Mutations in a minibinder against a YqeG family phosphatase

The target was a YqeG family HAD IIIA-type phosphatase from the DPANN group.

Target sequence: MSQSFNLDAVLYFPWVRFIKKSLAIPHFSVADISKIDPEKIKYYGFKGLIFDKDNTITAPYINKIHPTVLEAFSQFQSLYGDRIVIMSNSAGTKDDKDYEDAKKIESDLGIKVLRHDKKKPGGIAEVNEYFGCSPTELVMFGDRIFTDVVFGNRYGILTIHTALLTEEGDNKTAAKVRRYELPLIKKWIKRGVTPPYHEKYHPDICLESLI

Starting binder sequence: SKEEMKMIVIIIIFLKYFLIEILEEKVDKNEDDDDDDDDNERYKAKIAILRRAVRKNMAILQKLDQ

All structures and binding effects described here were predicted, and none was measured.

The first variant introduced I10M, E24D and D28P into the starting binder, which served as the template, and the predicted result was a large impairment. In the template, binder E24 formed salt bridges with target R17 and K21, binder D28 did so with target K187 and R191, and I10 made no steady contact. The variant could not be placed reliably on the target. Aspartate has a shorter reach than glutamate, while proline removes the charge and tends to break helices, so both sets of bridges may have suffered.

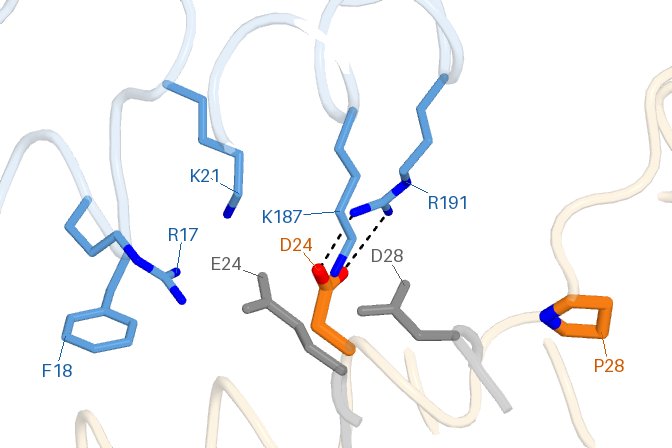
Binder E24D and D28P with target R17, K21, K187 and R191, showing old side chains in gray, new ones in orange and target residues in blue. Dashes in these pictures mark polar contacts in a single prediction; the description keeps to bonds found in a majority of the models.

Predicted binding under I10T, E21D and R51Q was severely impaired. Binder E21 had rested against target F18, while R51 had hydrogen-bonded to the backbone of F18 and touched target I19. The shorter aspartate may have covered the ring less well, but without a dependable complex the cause remained open.

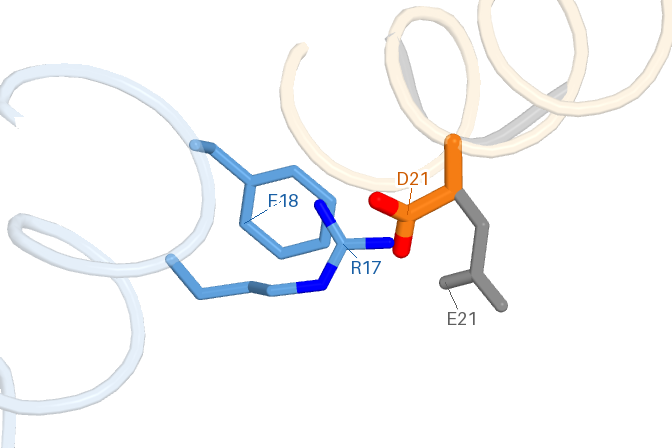
Binder E21D, overlaid on the template's pose, with target R17 and F18.

Together, R51Q, V54T and R55I in the binder's second helix greatly strengthened modelled binding. Binder R51 and R55 had sat near the like charges of target K21 and K20, respectively. Q51 kept the hydrogen bond to the target F18 backbone, all three new residues still touched target I19, and I55 also reached target W15. Reduced repulsion and added hydrophobic packing plausibly explained the gain, although no single mutation could be credited. This variant became the template.

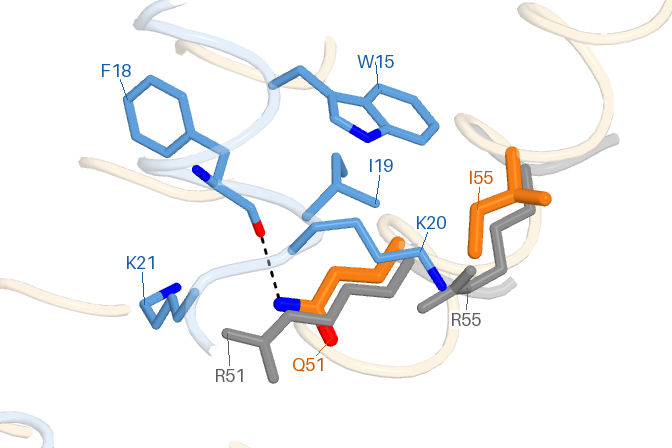
Binder R51Q and R55I with target W15, F18, I19, K20 and K21.

The variant carrying E3D, E31L, Q51R and D65S was expected to bind far more weakly than the template. Binder position 31 lost its salt bridge to target R191, and positions 3 and 65 lost glancing contacts near the target's N-terminus. R51 made the same backbone hydrogen bond as glutamine but returned a positive charge to the vicinity of target K21, consistent with a cost from repulsion.

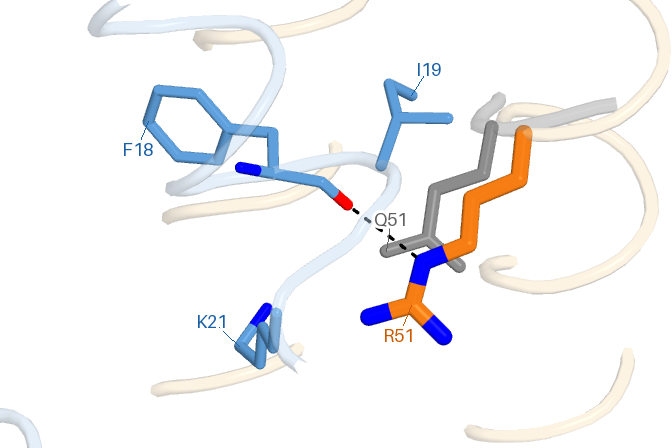
Binder Q51R with target F18, I19 and K21.

The computed effect of Y17M, D28Y and D65I on target engagement was a large reduction. Binder Y17 had packed against target P14, F18 and I19, whereas D65 had only grazed the target. No reliable binding mode emerged, possibly because the variant gave up both the broad ring at position 17 and the acid that paired with target K187 and R191.

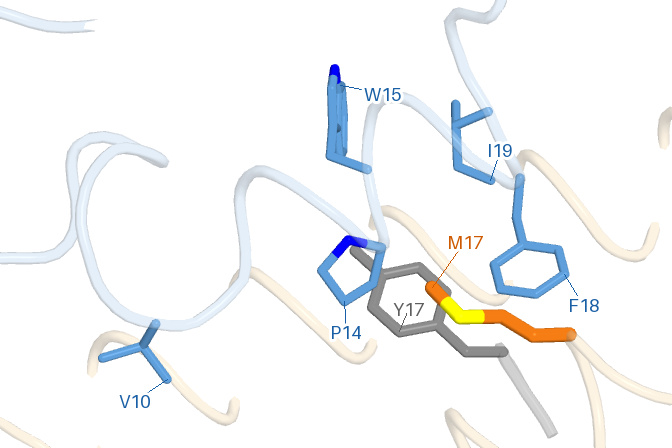
Binder Y17M with target V10, P14, W15, F18 and I19.

With Y17W, I20L and L61S, binding was predicted to be much poorer. Binder Y17 and I20 had both contacted target F18, and L61 had lain against target L7. The variant's placement was uncertain. A larger ring and a differently branched neighbor might have fitted poorly around F18, while serine offered little nonpolar surface.

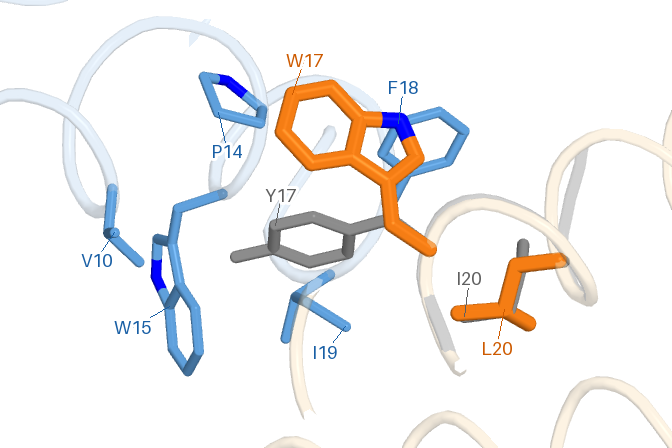
Binder Y17W and I20L, overlaid on the template's pose, with target P14, W15, F18 and I19.

For E3S, E21F, E24A and D28Q, the prediction was a major impairment. Binder E3 had brushed target Q3, and E21 had touched target F18. No credible complex was obtained, but neither A24 nor Q28 could have kept the binder's salt bridges to target R17, K21, K187 and R191, a plausible source of the loss.

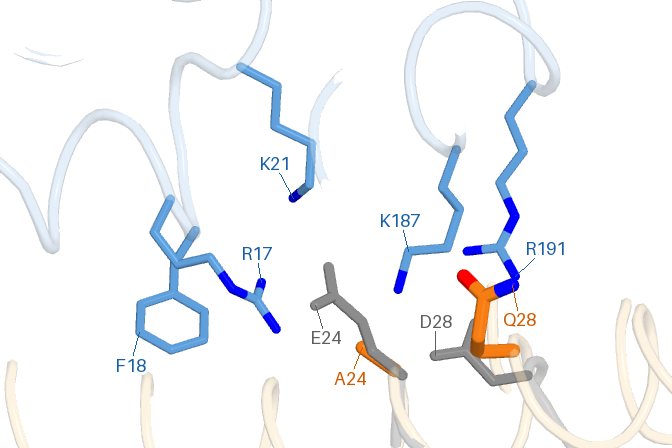
Binder E24A and D28Q, overlaid on the template's pose, with target R17, K21, K187 and R191.

Modelled binding under E21D, D28N and L61A was strongly impaired. The original residues had met target F18, the K187 and R191 pair, and L7, respectively, and their replacements could not be located with confidence. Asparagine retains the size of aspartate without its charge, which hinted that charge mattered at binder position 28, though the two shortened side chains could also have been responsible.

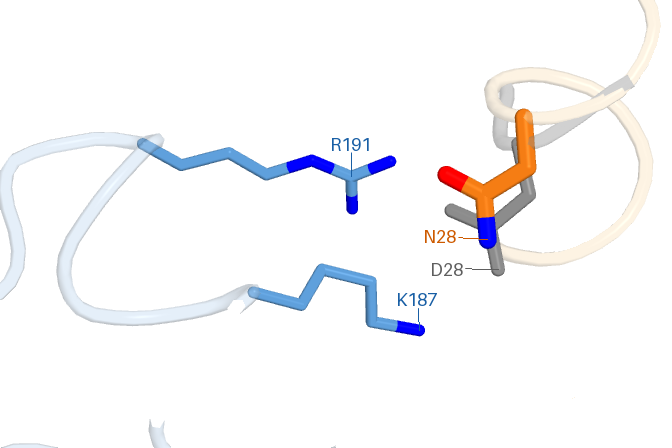
Binder D28N, overlaid on the template's pose, with target K187 and R191.

Introducing E3Q, E24V, E31V and L61M greatly weakened predicted binding. The valines removed acids that had paired with target R17 and K21, from binder position 24, and with target R191, from position 31. Valine also favors helices less than glutamate does. Either effect may have contributed to the absence of a well-defined complex.

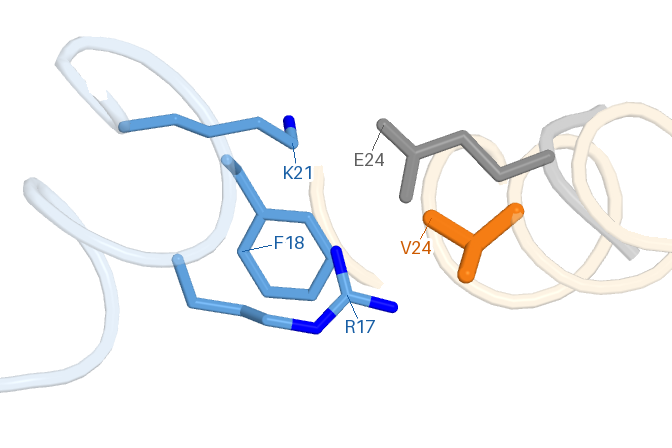
Binder E24V, overlaid on the template's pose, with target R17, F18 and K21.

The E3H, L61Q and D65Q variant was expected to bind much less tightly than the template. Binder E3 and D65 had made only marginal contacts, and L61 had packed against target L7. Polar glutamine may have been a poor partner for that leucine, but these peripheral contacts did not readily explain why the whole binding mode became uncertain.

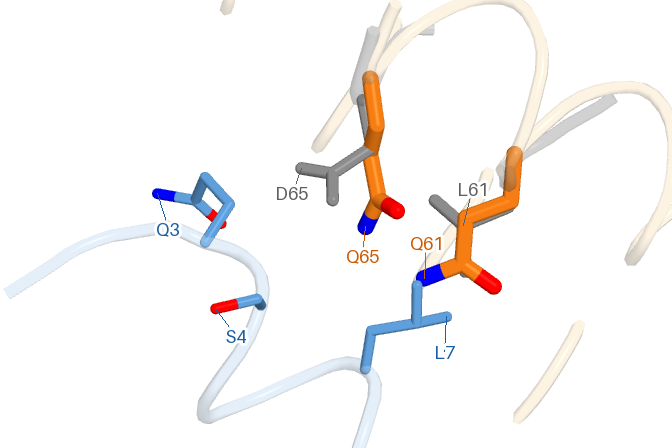
Binder L61Q and D65Q, overlaid on the template's pose, with target Q3, S4 and L7.

The effect of Q51W, T54Q and M58L was a steep drop in computed engagement. Binder Q51 had supplied the hydrogen bond to the target F18 backbone, T54 had touched target I19, and M58 had spanned target L11 and W15. The new contacts could not be established. The larger side chains may have crowded I19, and branched leucine may have lacked the reach of methionine.

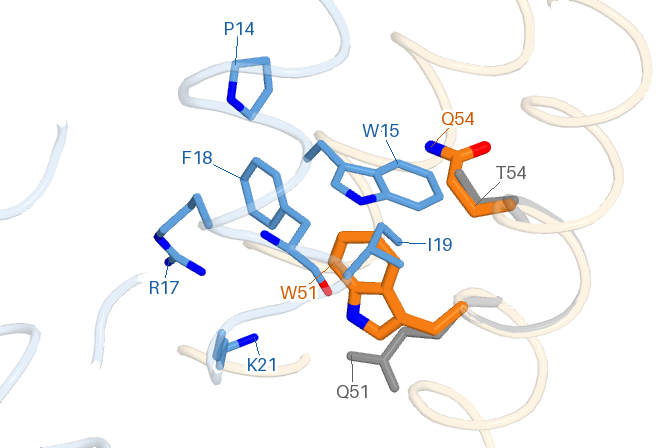
Binder Q51W and T54Q, overlaid on the template's pose, with target W15, F18, I19 and K21.

When Y17F, E24Q and I55M were made, predicted binding was far poorer. Binder F17 kept the contacts with target P14, F18 and I19, and M55 kept target W15 and I19 while adding K20. However, Q24 lost the bridges to target R17 and K21 and instead leaned on R191. Elsewhere, binder E21 gained a bridge to target R17, and E31 lost its bridge to R191. Since the hydrophobic contacts survived, the disturbed charge pairing seemed the likelier cause, though a role for the tyrosine hydroxyl was not excluded.

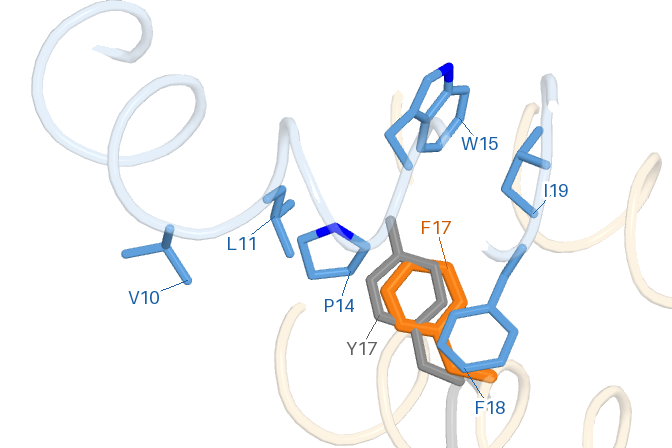
Binder Y17F with target P14, W15, F18 and I19.

For E21F, E31I, D37P and D39A, the prediction was an improvement. Binder F21 packed against target F18, as glutamate had, but now offered an aromatic partner for that ring. I31 gave up the salt bridge to target R191 and merely brushed it, so that bridge was dispensable in this combination. Binder positions 37 and 39 had no steady target contact before or after. Better packing on F18 was a reasonable explanation, although effects on the binder's own fold could not be separated from it. All four mutations were carried into the template.

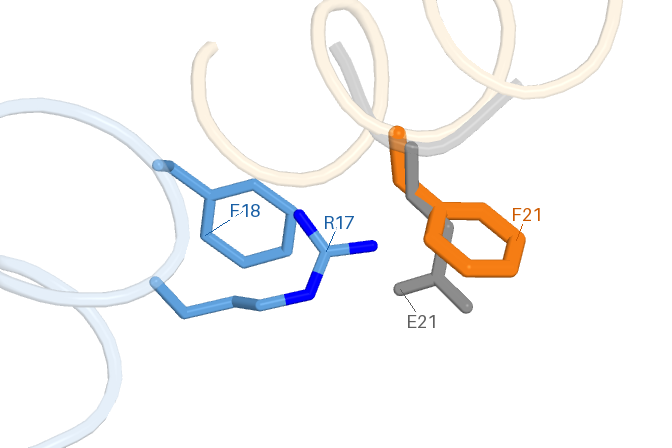
Binder E21F with target R17 and F18.

Computed binding under Y17I, T54D, M58L and L61F was heavily impaired. In the new template, binder Y17 touched target P14, W15, F18 and I19, T54 met I19, M58 covered L11 and W15, and L61 only grazed L7. The variant had no convincing placement. Losing the ring at position 17 and putting a charge beside target I19 may both have disrupted this nonpolar patch.

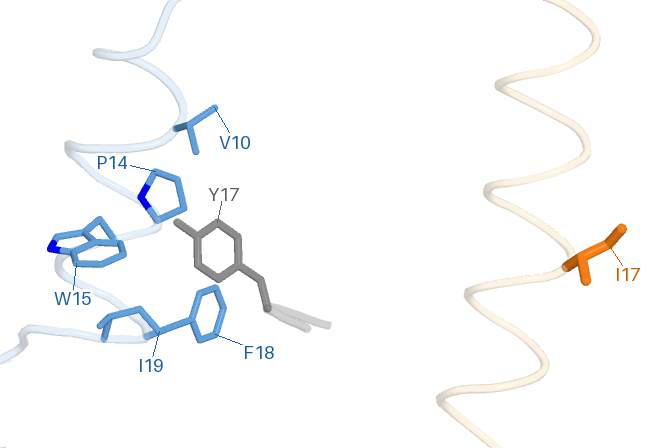
Binder Y17I, overlaid on the template's pose, with target P14, W15, F18 and I19.

The mutations Y17F, I20R, I31E and I55R sharply weakened modelled binding. Binder I20 had contacted target F18, and I55 had contacted target W15 and I19. Arginines there would bring positive charge to a hydrophobic surface bordered by basic residues, which may explain why no reliable complex was found even with the acid at position 31 restored.

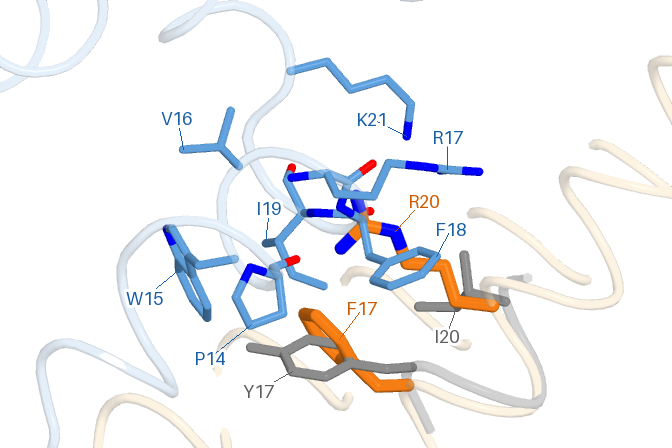
Binder Y17F and I20R, overlaid on the template's pose, with target P14, R17, F18, I19 and K21.

The F21L, I55V and D65E variant was expected to bind far more weakly than the template. Binder L21 still touched target F18, V55 retained target W15 but lost I19, and position 65 exchanged a faint contact with target L7 for one with F5. The smaller side chains at positions 21 and 55 probably covered the hydrophobic patch less completely.

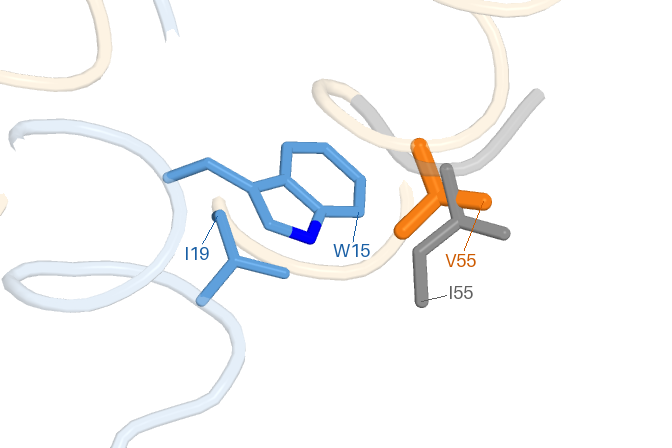
Binder I55V with target W15 and I19.

The best design overall carried E21F, E31I, D37P, D39A, R51Q, V54T and R55I. It was predicted to bind far better than the starting binder, and its interface was modelled with confidence.

Final binder sequence: SKEEMKMIVIIIIFLKYFLIFILEEKVDKNIDDDDDPDANERYKAKIAILQRATIKNMAILQKLDQ

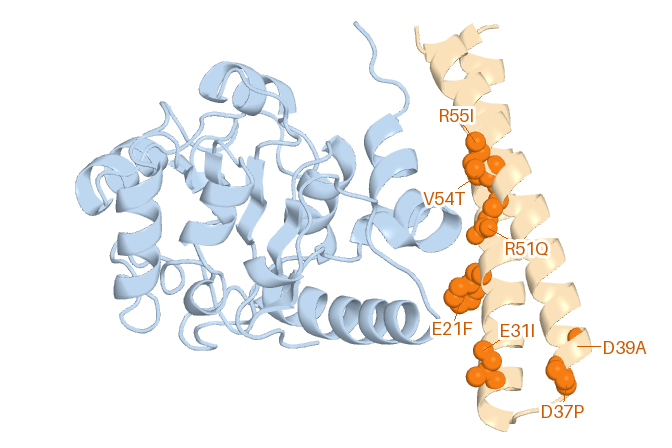
The whole final complex, with the target in pale blue, the binder in pale orange and side chains that differ from the start as orange spheres.

The predictions favored a binder that covered the target's hydrophobic helical face, centered on W15, F18 and I19, and met the nearby basic residues with acids. On the binder's first helix, this meant aromatic Y17 and F21 and aliphatic I20 around target F18, with F14 against target V10. It also meant E24 paired with target R17 and K21, and D28 with target K187 and R191. On the second helix, neutral Q51 hydrogen-bonded to the target backbone, compact T54 met target I19, and hydrophobic I55 and M58 together covered target L11, W15 and I19.

The predictions disfavored arginine at binder positions 20, 51 and 55, and smaller side chains in place of F21 and I55. Every variant that altered binder Y17, E24, D28, M58 or L61 also fared much worse, whereas the acid at position 31 could be spared. Because mutations always came in groups, these preferences were inferences, but they pointed toward full, uncharged packing on the target's hydrophobic face and negative charge opposite its lysines and arginines.